# Mutating an antibody Fv against a HicB family antitoxin

The starting design was an antibody Fv modelled against a type II toxin-antitoxin system HicB family antitoxin from the Bacteroidota/Chlorobiota group.

Target sequence: MRQFQVTVVKGIDGYEASVPSIKECAAWAETEQEALERMMERLAFFLSLPPGFKHEFDRSRSERNTVFYTLIIRS

Starting design: VH: QVQLVQSGAEVQKPGASVKVSCKASGYTLTNGRLNWVRQATGQGLEWMGWMSPILGKTGYAQKFQGRVTLTRNTSISTAYMELTSLRSEDTAVYYCATELFLNPSAGYYLDYWGQGTLVTVSS VL: DIQLTQSPSSLSASVGDSVTITCRASQGSIRGLAWYQQRPGKVPEVLIYALDHLKSGVPSRFSGSGSGTDFTLTISSLQPEDVATYYCQKQRHYTMTFGQGTRLEIK

The two are predicted to dock like this:
């Protein structure tokens, strides 16, 4: 089981989701859900995760245009 | 060398279904989204849908919702597009194309394309 | 669904000319706009992504620009190998849409 901090920043034209502890693990999309999914695809690439890996988001806090999550990966 | 190799041309009757395969090499199938795009003779490109092999999620263009199903078998690095209830206007070349996950947050585009599969629906 | 309208539908120009192709989106996000080249008998290839980012290996005579819902592809100093159909493509809300295409010929 591994845990990561995730940030989602709302910008002018959409959302950027990132795992700050992993360089280049960020993705933009027009909705928060799509940004998180695209970020998860990049994270799975960087961590060499198998298809069907299990994950869970726990929302920890929000500040202005930023939402913070703890991501839990159970593979 | 990233390469997408598609199954051969097909001829189908109206009302039938077709399933086109797309085999990836030179990259791990789960490191990009697969998209399907078709092109009728002398016509433009028409996006049909995407599939994320790693997440197991799909999205479809509204026009094809209910008729198209995108799947994959990661153990043989192959994606599939199945289109049902075929009509003559479905006659086209069908392409698979990939969005690689290595691209940063600059934008999303179809980097590598298969050679295309002609599907002919004869009445 | 987003709609993309390209203009012109076709054009003819001479080697060395500058040409401009426009793409108008019914709704827009700057980051989702790409341009593709499809040479006769070939598969499409991306030229420009994210409005103005040139794909590696694409000649610098190609450039992209635009804002809001109006976008352009410019080819400066047209070459014989630029004979192709050009497509804009935009992504919004899990979907992609292509423009109808612009056919470029050399006269």
């Amino acid at each position: 089981m591994r845990q990561f901090q995730v940030t989602v920043v709302k910008g002018i034209d959409g959302y950027e989701a990132s795992v700050p502890s992993i360089k280049e693990c960020a993705a933009w999309a027009e909705t928060e859900q799509e940004a998180l999914e695209r970020m998860m695809e990049r994270l799975a690439f960087f961590l060499s995760l198998p298809p069907g890996f299990k994950h869970e988001f726990d929302r920890s806090r929000s500040e202005r245009n930023t939402v913070f999550y703890t991501l839990i990966i159970r593979s | 060398q990233v390469q997408l190799v598609q199954s051969g041309a097909e001829v189908q009757k109206p009302g039938a279904s077709v399933k086109v395969s797309c085999k990836a090499s030179g990259y791990t199938l789960t490191n990009g989204r697969l998209n399907w795009v078709r092109q009728a003779t002398g016509q433009g490109l028409e996006w049909m849908g995407w599939m994320s092999p790693i997440l197991g999620k799909t999205g479809y263009a509204q026009k094809f919702q209910g008729r198209v199903t995108l799947t994959r078998n990661t153990s043989i690095s192959t994606a599939y597009m199945e289109l049902t209830s075929l009509r003559s206007e479905d006659t086209a070349v069908y392409y698979c194309a990939t969005e690689l996950f290595l691209n940063p947050s600059a934008g999303y585009y179809l980097d590598y394309w298969g050679q295309g599969t002609l599907v002919t629906v004869s009445s | 669904d987003i709609q993309l309208t390209q203009s012109p539908s076709s054009l003819s120009a001479s080697v060395g000319d500058s040409v401009t192709i426009t793409c108008r989106a019914s709704q827009g996000s700057i980051r989702g706009l790409a341009w593709y080249q499809q040479r006769p008998g070939k598969v499409p290839e991306v030229l420009i992504y994210a409005l103005d980012h040139l794909k590696s290996g694409v000649p610098s005579r190609f450039s992209g620009s635009g804002s809001g819902t109006d976008f352009t592809l410019t080819i400066s100093s047209l070459q014989p190998e630029d004979v192709a159909t050009y497509y804009c493509q935009k992504q919004r809300h899990y979907t992609m849409t292509f423009g109808q295409g612009t056919r470029l010929e050399i006269k």

All structures and binding outcomes here were computed, and none was measured. Numbering runs sequentially along each chain. Binder residues are labelled heavy or light, and unlabelled residues belong to the target.

The Fv sat across a charged target helix. Heavy R33 and S52 engaged E41, heavy K57 paired with E37, and heavy E99 paired with R38. Heavy I54 and L55 reached toward F53 in the following loop, while CDR-H3 met W28, R42 and F45. The light chain lay against W28, E30 and the helix's beginning, where light Y94 hydrogen-bonded to E34 and E37.

Each mutant was built on the running best, initially this design, and its mutations were carried forward only if predicted binding improved.

## Heavy N31H/L102H

Judged against the running best, this mutant's predicted hold on the target was neither firmer nor looser. Heavy H31 packed on F45 as the asparagine had. Heavy H102 gave up the leucine's contact with F45 and only grazed R42, but heavy F101 picked up F45, which may have compensated.

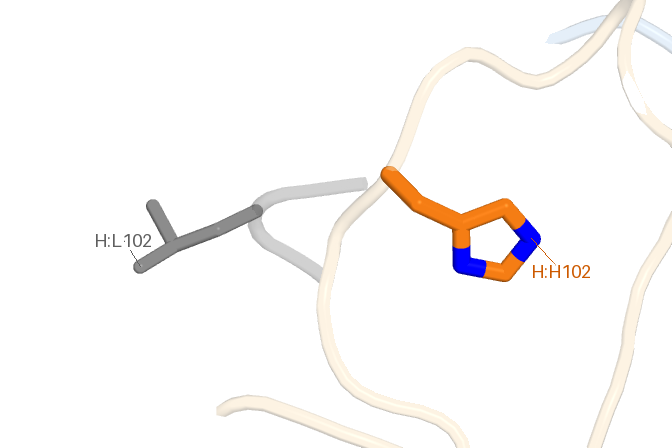
Heavy L102H, with the old binder laid onto the new pose, the old side chain gray and the new orange; target residues, blue in the close-ups, are too distant to appear here. Throughout, dashed lines are the polar contacts of just the one model drawn; the text counts only contacts that most of the models share.

## Light S29G/I30P

The thing to know about this pair is that it left the modelled interaction about as strong as before. Light S29 had rested on W28, and glycine, lacking a side chain, lost that contact. Neither isoleucine nor proline at light 30 touched the target steadily. This part of CDR-L1 apparently contributed little in the starting pose.

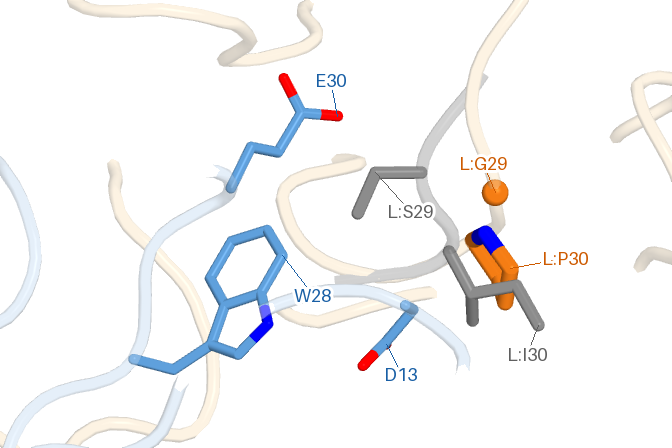
Light S29G/I30P with target D13, W28 and E30.

## Heavy R33E and light S29Y

This mutant was predicted to perform far worse than the running best. Heavy R33 had formed a salt bridge with E41 despite lying near the positive R38. Glutamate paired with R38 instead, but E41 lost its partner and the pose shifted. Light Y29 left W28 and merely brushed I12 and D13. Relieving the repulsion may not have repaid the lost bridge, although the tyrosine could share the blame.

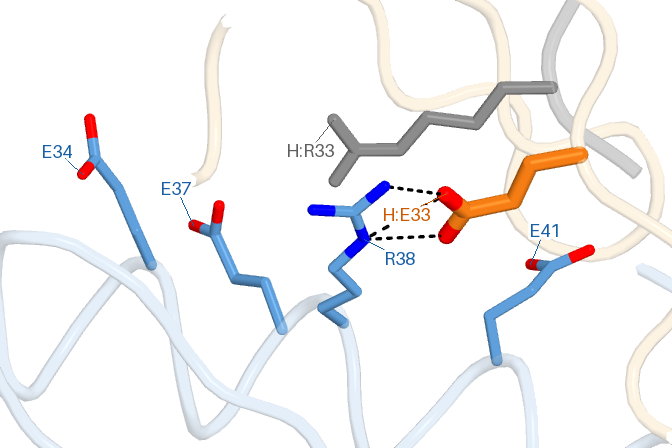
Heavy R33E with target E34, E37, R38 and E41.

## Heavy S52H and light S29L

The predicted hold of this mutant was far looser than that of the running best. Heavy H52 packed against E41 without the serine's hydrogen bond, and neighbouring heavy I54 and L55 lost some of their packing. Light L29 lost W28. Since glycine at light 29 had also lost W28 harmlessly, crowding of CDR-H2 by the histidine seemed the likelier cause.

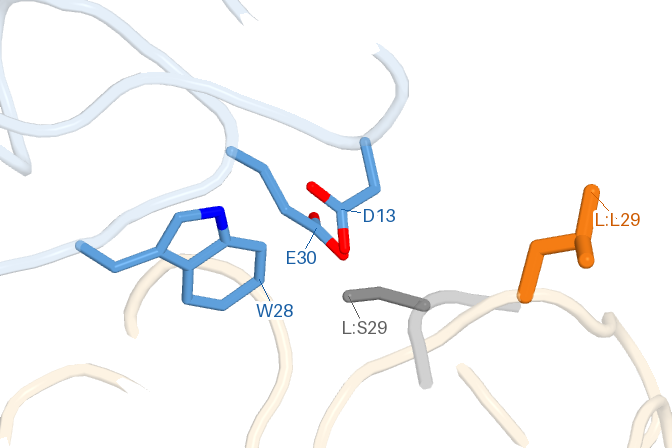
Light S29L with target D13, W28 and E30.

## Heavy S52K and light H93S

These mutations greatly weakened the predicted interaction. The model could not place the Fv with confidence, so no new contacts could be read. Previously, heavy S52 had bonded to E41, while light H93 had touched T31 and bonded to E30 through its backbone. Lysine might seem a natural partner for E41, but both larger residues at heavy 52 accompanied large losses, suggesting limited room.

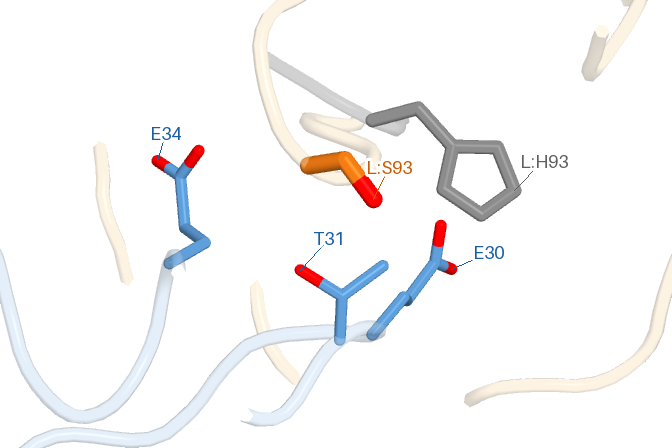
Light H93S with target E30, T31 and E34.

## Heavy T30A and light Y94F

Against the target, this mutant performed worse than the running best in the prediction. Heavy A30 lost the threonine's contact with P51. Light F94 still packed on E34 but lost the tyrosine's hydrogen bonds to E34 and E37. These included a bond from its own backbone, so more had changed than the removal of a hydroxyl.

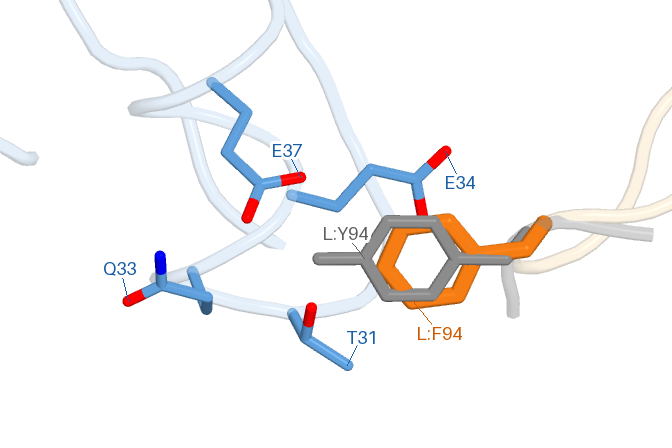
Light Y94F with target T31, Q33, E34 and E37.

## Heavy L55Y and light R92H

Judged against the running best, this mutant's modelled hold was looser. Heavy Y55 kept E41 and F53 and reached M40 and H55, but left E37. Light H92 still touched E30 without the arginine's salt bridge, and light Y94 lost its hydrogen bonds with E34. The larger ring may have disturbed the fit along the helix, though its effect was not isolated.

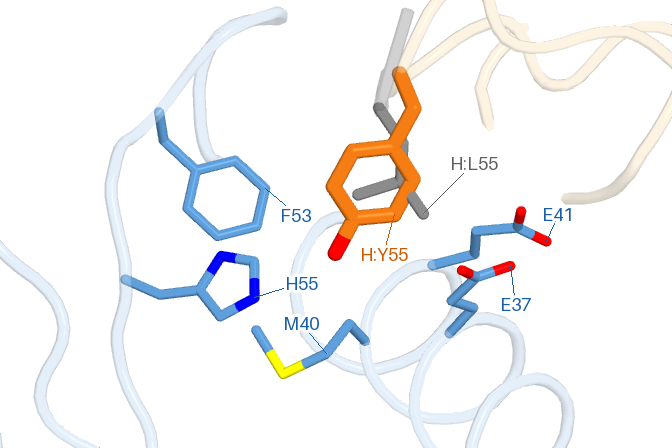
Heavy L55Y with target E37, M40, E41, F53 and H55.

## Heavy G107Y and light R92S

This pair strengthened the predicted interaction, and the mutant became the running best. Heavy G107 had made no steady contact, whereas tyrosine packed on W28, whose broad ring suits an aromatic partner. Light S92 replaced the arginine's salt bridge to E30 with a hydrogen bond. Heavy F101 also gained packing on R42 and F45. The new aromatic contact was a plausible source of the gain, but either mutation could have contributed.

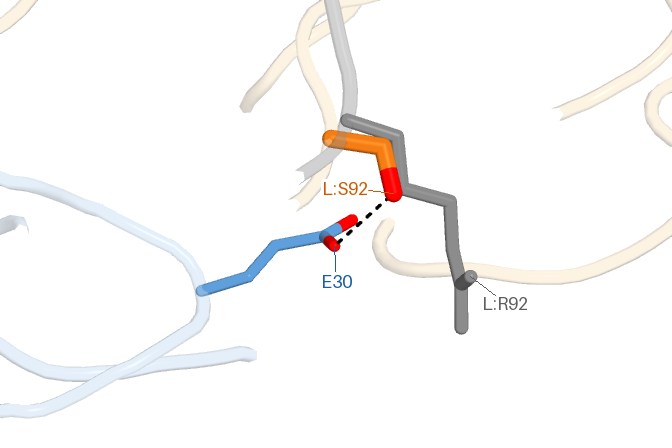
Light R92S with target E30.

## Heavy Y108N and light I30R

This mutant was predicted to perform on par with the new running best. Heavy Y108 had packed on R38 and R42, and the smaller asparagine kept only R38. Light I30 had bonded to D13 through its backbone, whereas arginine formed a salt bridge there, as did light R31. Gains at D13 may have offset the lost packing, or neither may have mattered much.

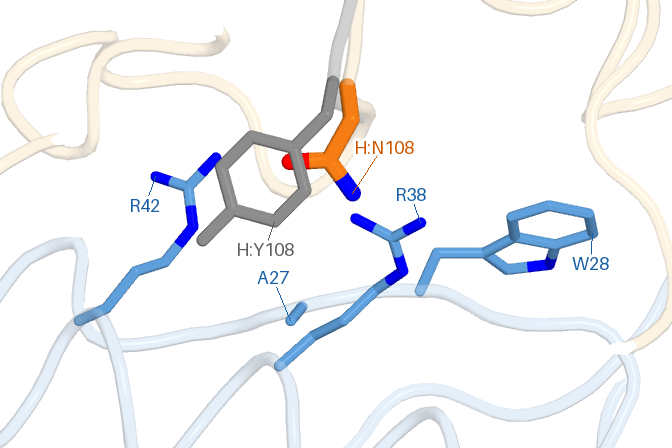
Heavy Y108N with target A27, W28, R38 and R42.

## Heavy A106P and light K90Y

The computed hold of this mutant was looser than that of the running best. Heavy P106 retained the alanine's packing on A26 and A27 and its backbone bond with W28. Light Y90 reduced the lysine's salt bridge with E30 to a hydrogen bond, and CDR-L1 lost contacts with D13 and W28. The contacts pointed toward the lost charge, although proline's rigidity could also have mattered.

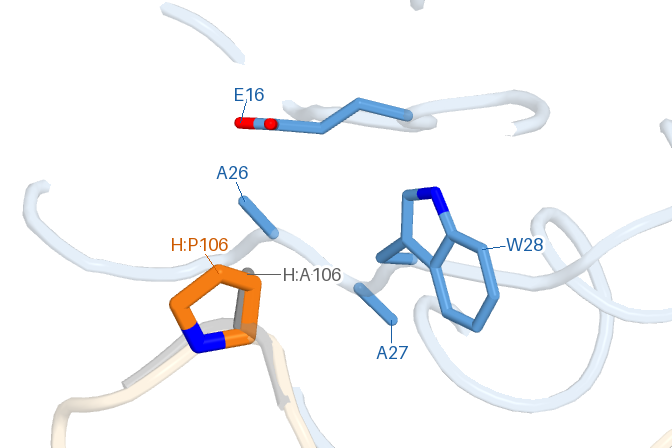
Heavy A106P with target E16, A26, A27 and W28.

## Light G28Y/S92N

The thing to know about this pair is that it weakened the modelled interaction. Light G28 had only grazed E30, and tyrosine found no steady partner. Light N92 lost the serine's hydrogen bond to E30, while heavy A106 and Y107 lost contacts with W28. The added bulk may have unsettled the fit of both chains around that strand.

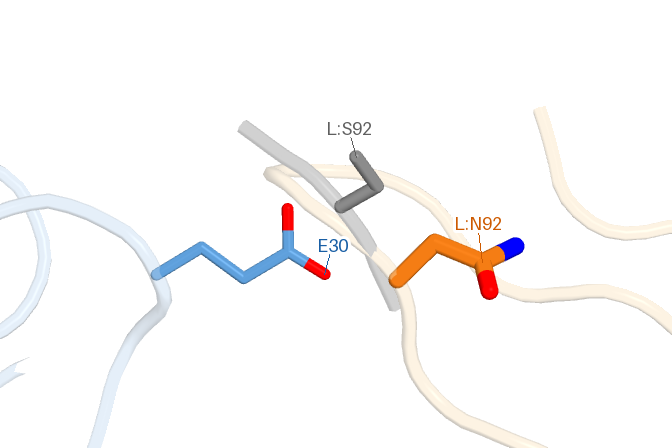
Light S92N with target E30.

## Heavy A106S and light S29N

In the prediction, this mutant performed on par with the running best. Heavy S106 kept the alanine's contacts, and its hydroxyl added a hydrogen bond to E16. Light S29 had been touching D13, W28 and E30, but asparagine packed only on I12. Heavy Y107 gained D13 while heavy I54 lost P50 and P51, so contacts were redistributed without evident benefit.

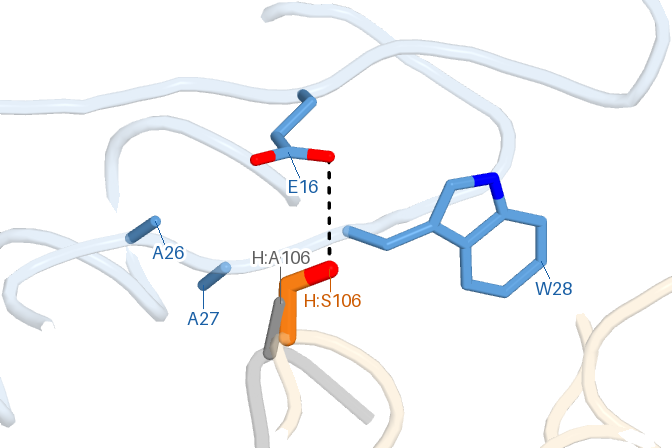
Heavy A106S with target E16, A26, A27 and W28.

## Heavy L100G and light G32T

This mutant's predicted hold was neither firmer nor looser than that of the running best. Heavy L100 had scarcely reached R42, so glycine gave up little. Light T32 packed on W28, which the glycine had only brushed. Heavy A106 lost its backbone bond with W28, suggesting that this bond was dispensable or that new contacts, such as heavy R33 with E34, made up for it.

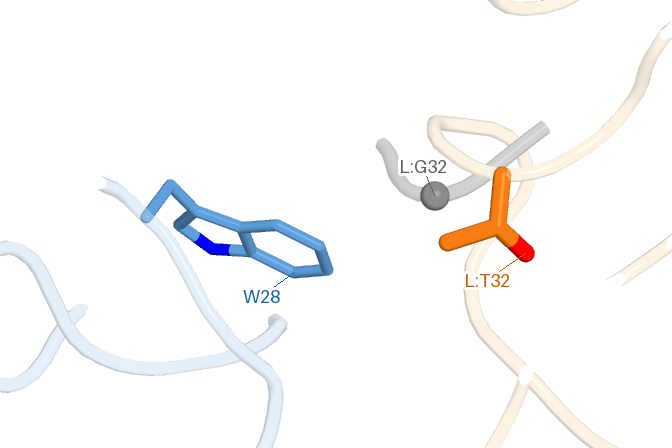
Light G32T with target W28.

## Heavy G56R/L102F

These mutations strengthened the predicted interaction and were carried forward into a new running best. Heavy G56 had made no steady contact, whereas the long arginine packed on P51 and G52. Heavy F102 took over the leucine's contact with F45, setting ring against ring. Heavy I54 also gained a backbone bond with G52, and heavy Y108 a hydrogen bond to E41. Better coverage of the helix end and loop probably helped, but neither mutation was tested alone.

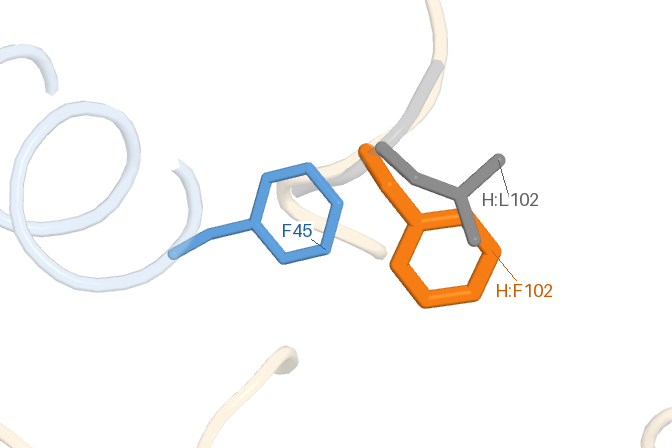
Heavy L102F with target F45.

## Heavy L55F and light Y94D

Against the target, this mutant was predicted to perform far worse than the running best. Heavy F55 reached M40 and H55 but lost the leucine's contact with F53, and heavy R56 came off P51 and G52. Light D94 lost the tyrosine's hydrogen bonds and, despite pairing with R38, placed a negative charge near E34 and E37. Repulsion and a displaced CDR-H2 were both plausible causes.

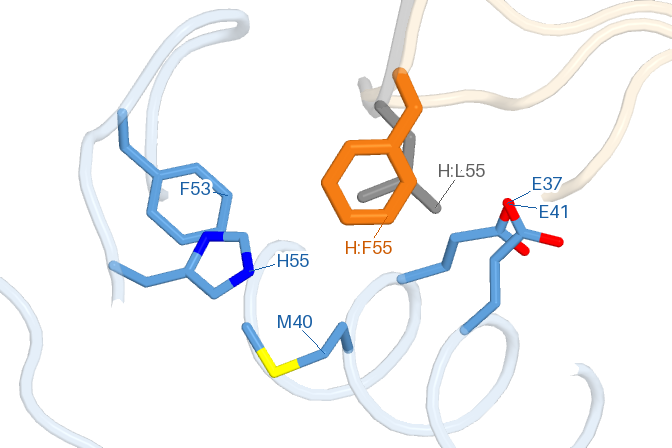
Heavy L55F with target E37, M40, E41, F53 and H55.

## Heavy F101D and light H93K

Judged against the running best, this mutant's computed hold was looser. Heavy D101 kept the backbone bond to R42 but lost the ring's packing on E41 and R42, forming no salt bridge in return. Light K93 only skimmed E30, T31 and E34, where histidine had packed on T31. Both mutations traded packing for an unpaired charge, which may explain the loss.

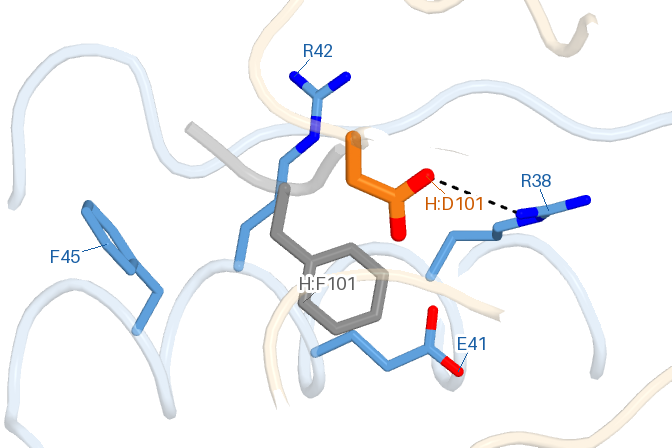
Heavy F101D with target R38, E41, R42 and F45.

## Heavy R56H and light S92R

This pair weakened the modelled interaction. Heavy H56 packed on P51 and G52 as the arginine had, and light R92 restored the original salt bridge to E30 in place of the serine's hydrogen bond. The contacts did not explain the decline, and a salt bridge evidently did not guarantee a better prediction.

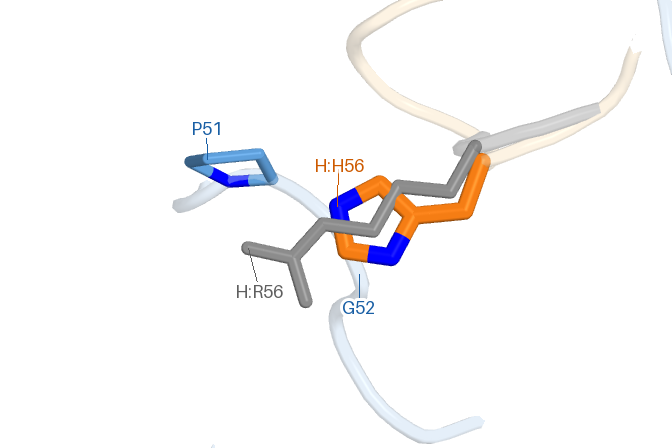
Heavy R56H with target P51 and G52.

## Heavy P104K and light Y94G

This mutant was predicted to perform on par with the running best. Heavy K104 packed on E24, which proline had only grazed. Light G94 lost the tyrosine's side-chain contacts with Q33, E34 and E37, yet kept the backbone bond to E34. Phenylalanine and aspartate had both lost that bond, so it may have mattered more than the ring, unless the lysine masked a loss.

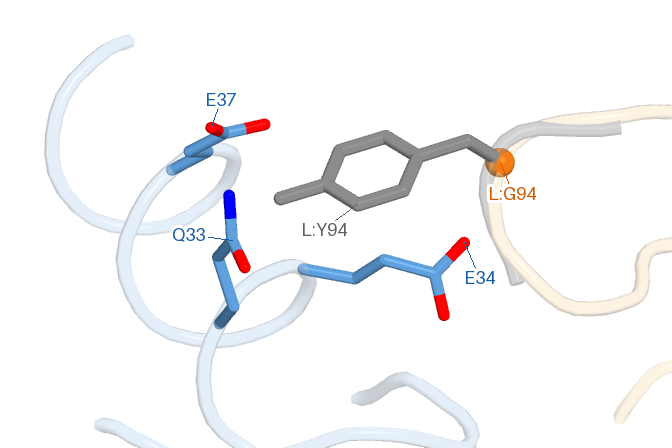
Light Y94G with target Q33, E34 and E37.

## The final design

The overall best carried heavy G56R/L102F/G107Y and light R92S. It had a confidently modelled interface and was predicted to bind better than the starting design.

Final design: VH: QVQLVQSGAEVQKPGASVKVSCKASGYTLTNGRLNWVRQATGQGLEWMGWMSPILRKTGYAQKFQGRVTLTRNTSISTAYMELTSLRSEDTAVYYCATELFFNPSAYYYLDYWGQGTLVTVSS VL: DIQLTQSPSSLSASVGDSVTITCRASQGSIRGLAWYQQRPGKVPEVLIYALDHLKSGVPSRFSGSGSGTDFTLTISSLQPEDVATYYCQKQSHYTMTFGQGTRLEIK

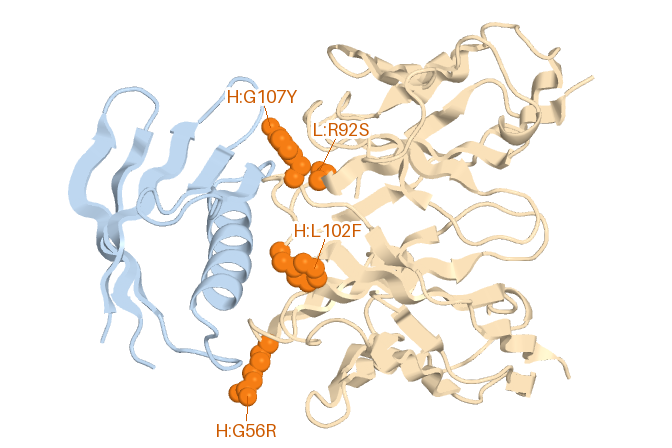
The whole final complex, with the target pale blue, the binder pale orange and the side chains that differ from the start as orange spheres.

## What the target wants from a binder

Because mutations came in pairs, preferences at single positions remained inferences. Along the charged helix, the predictions favored keeping heavy R33 and a small hydrogen-bonding heavy S52 at E41, with heavy F101 packed against E41 and R42. Heavy K57 and E99, never varied, supplied opposite charges to E37 and R38.

On either side, the predictions favored added packing: aromatic heavy Y107 on W28, aromatic heavy F102 on F45, and long heavy R56 on P51 and G52, beside aliphatic heavy I54 and L55. Near E30, they favored positive light K90 and small, polar light S92, with the backbone of light 94 bonded to E34.

They disfavored mutants with bulk at heavy 52 or light 92, an aromatic ring at heavy 55, or an acid at heavy 33, heavy 101 or light 94, where a new negative charge would sit near the target's glutamates.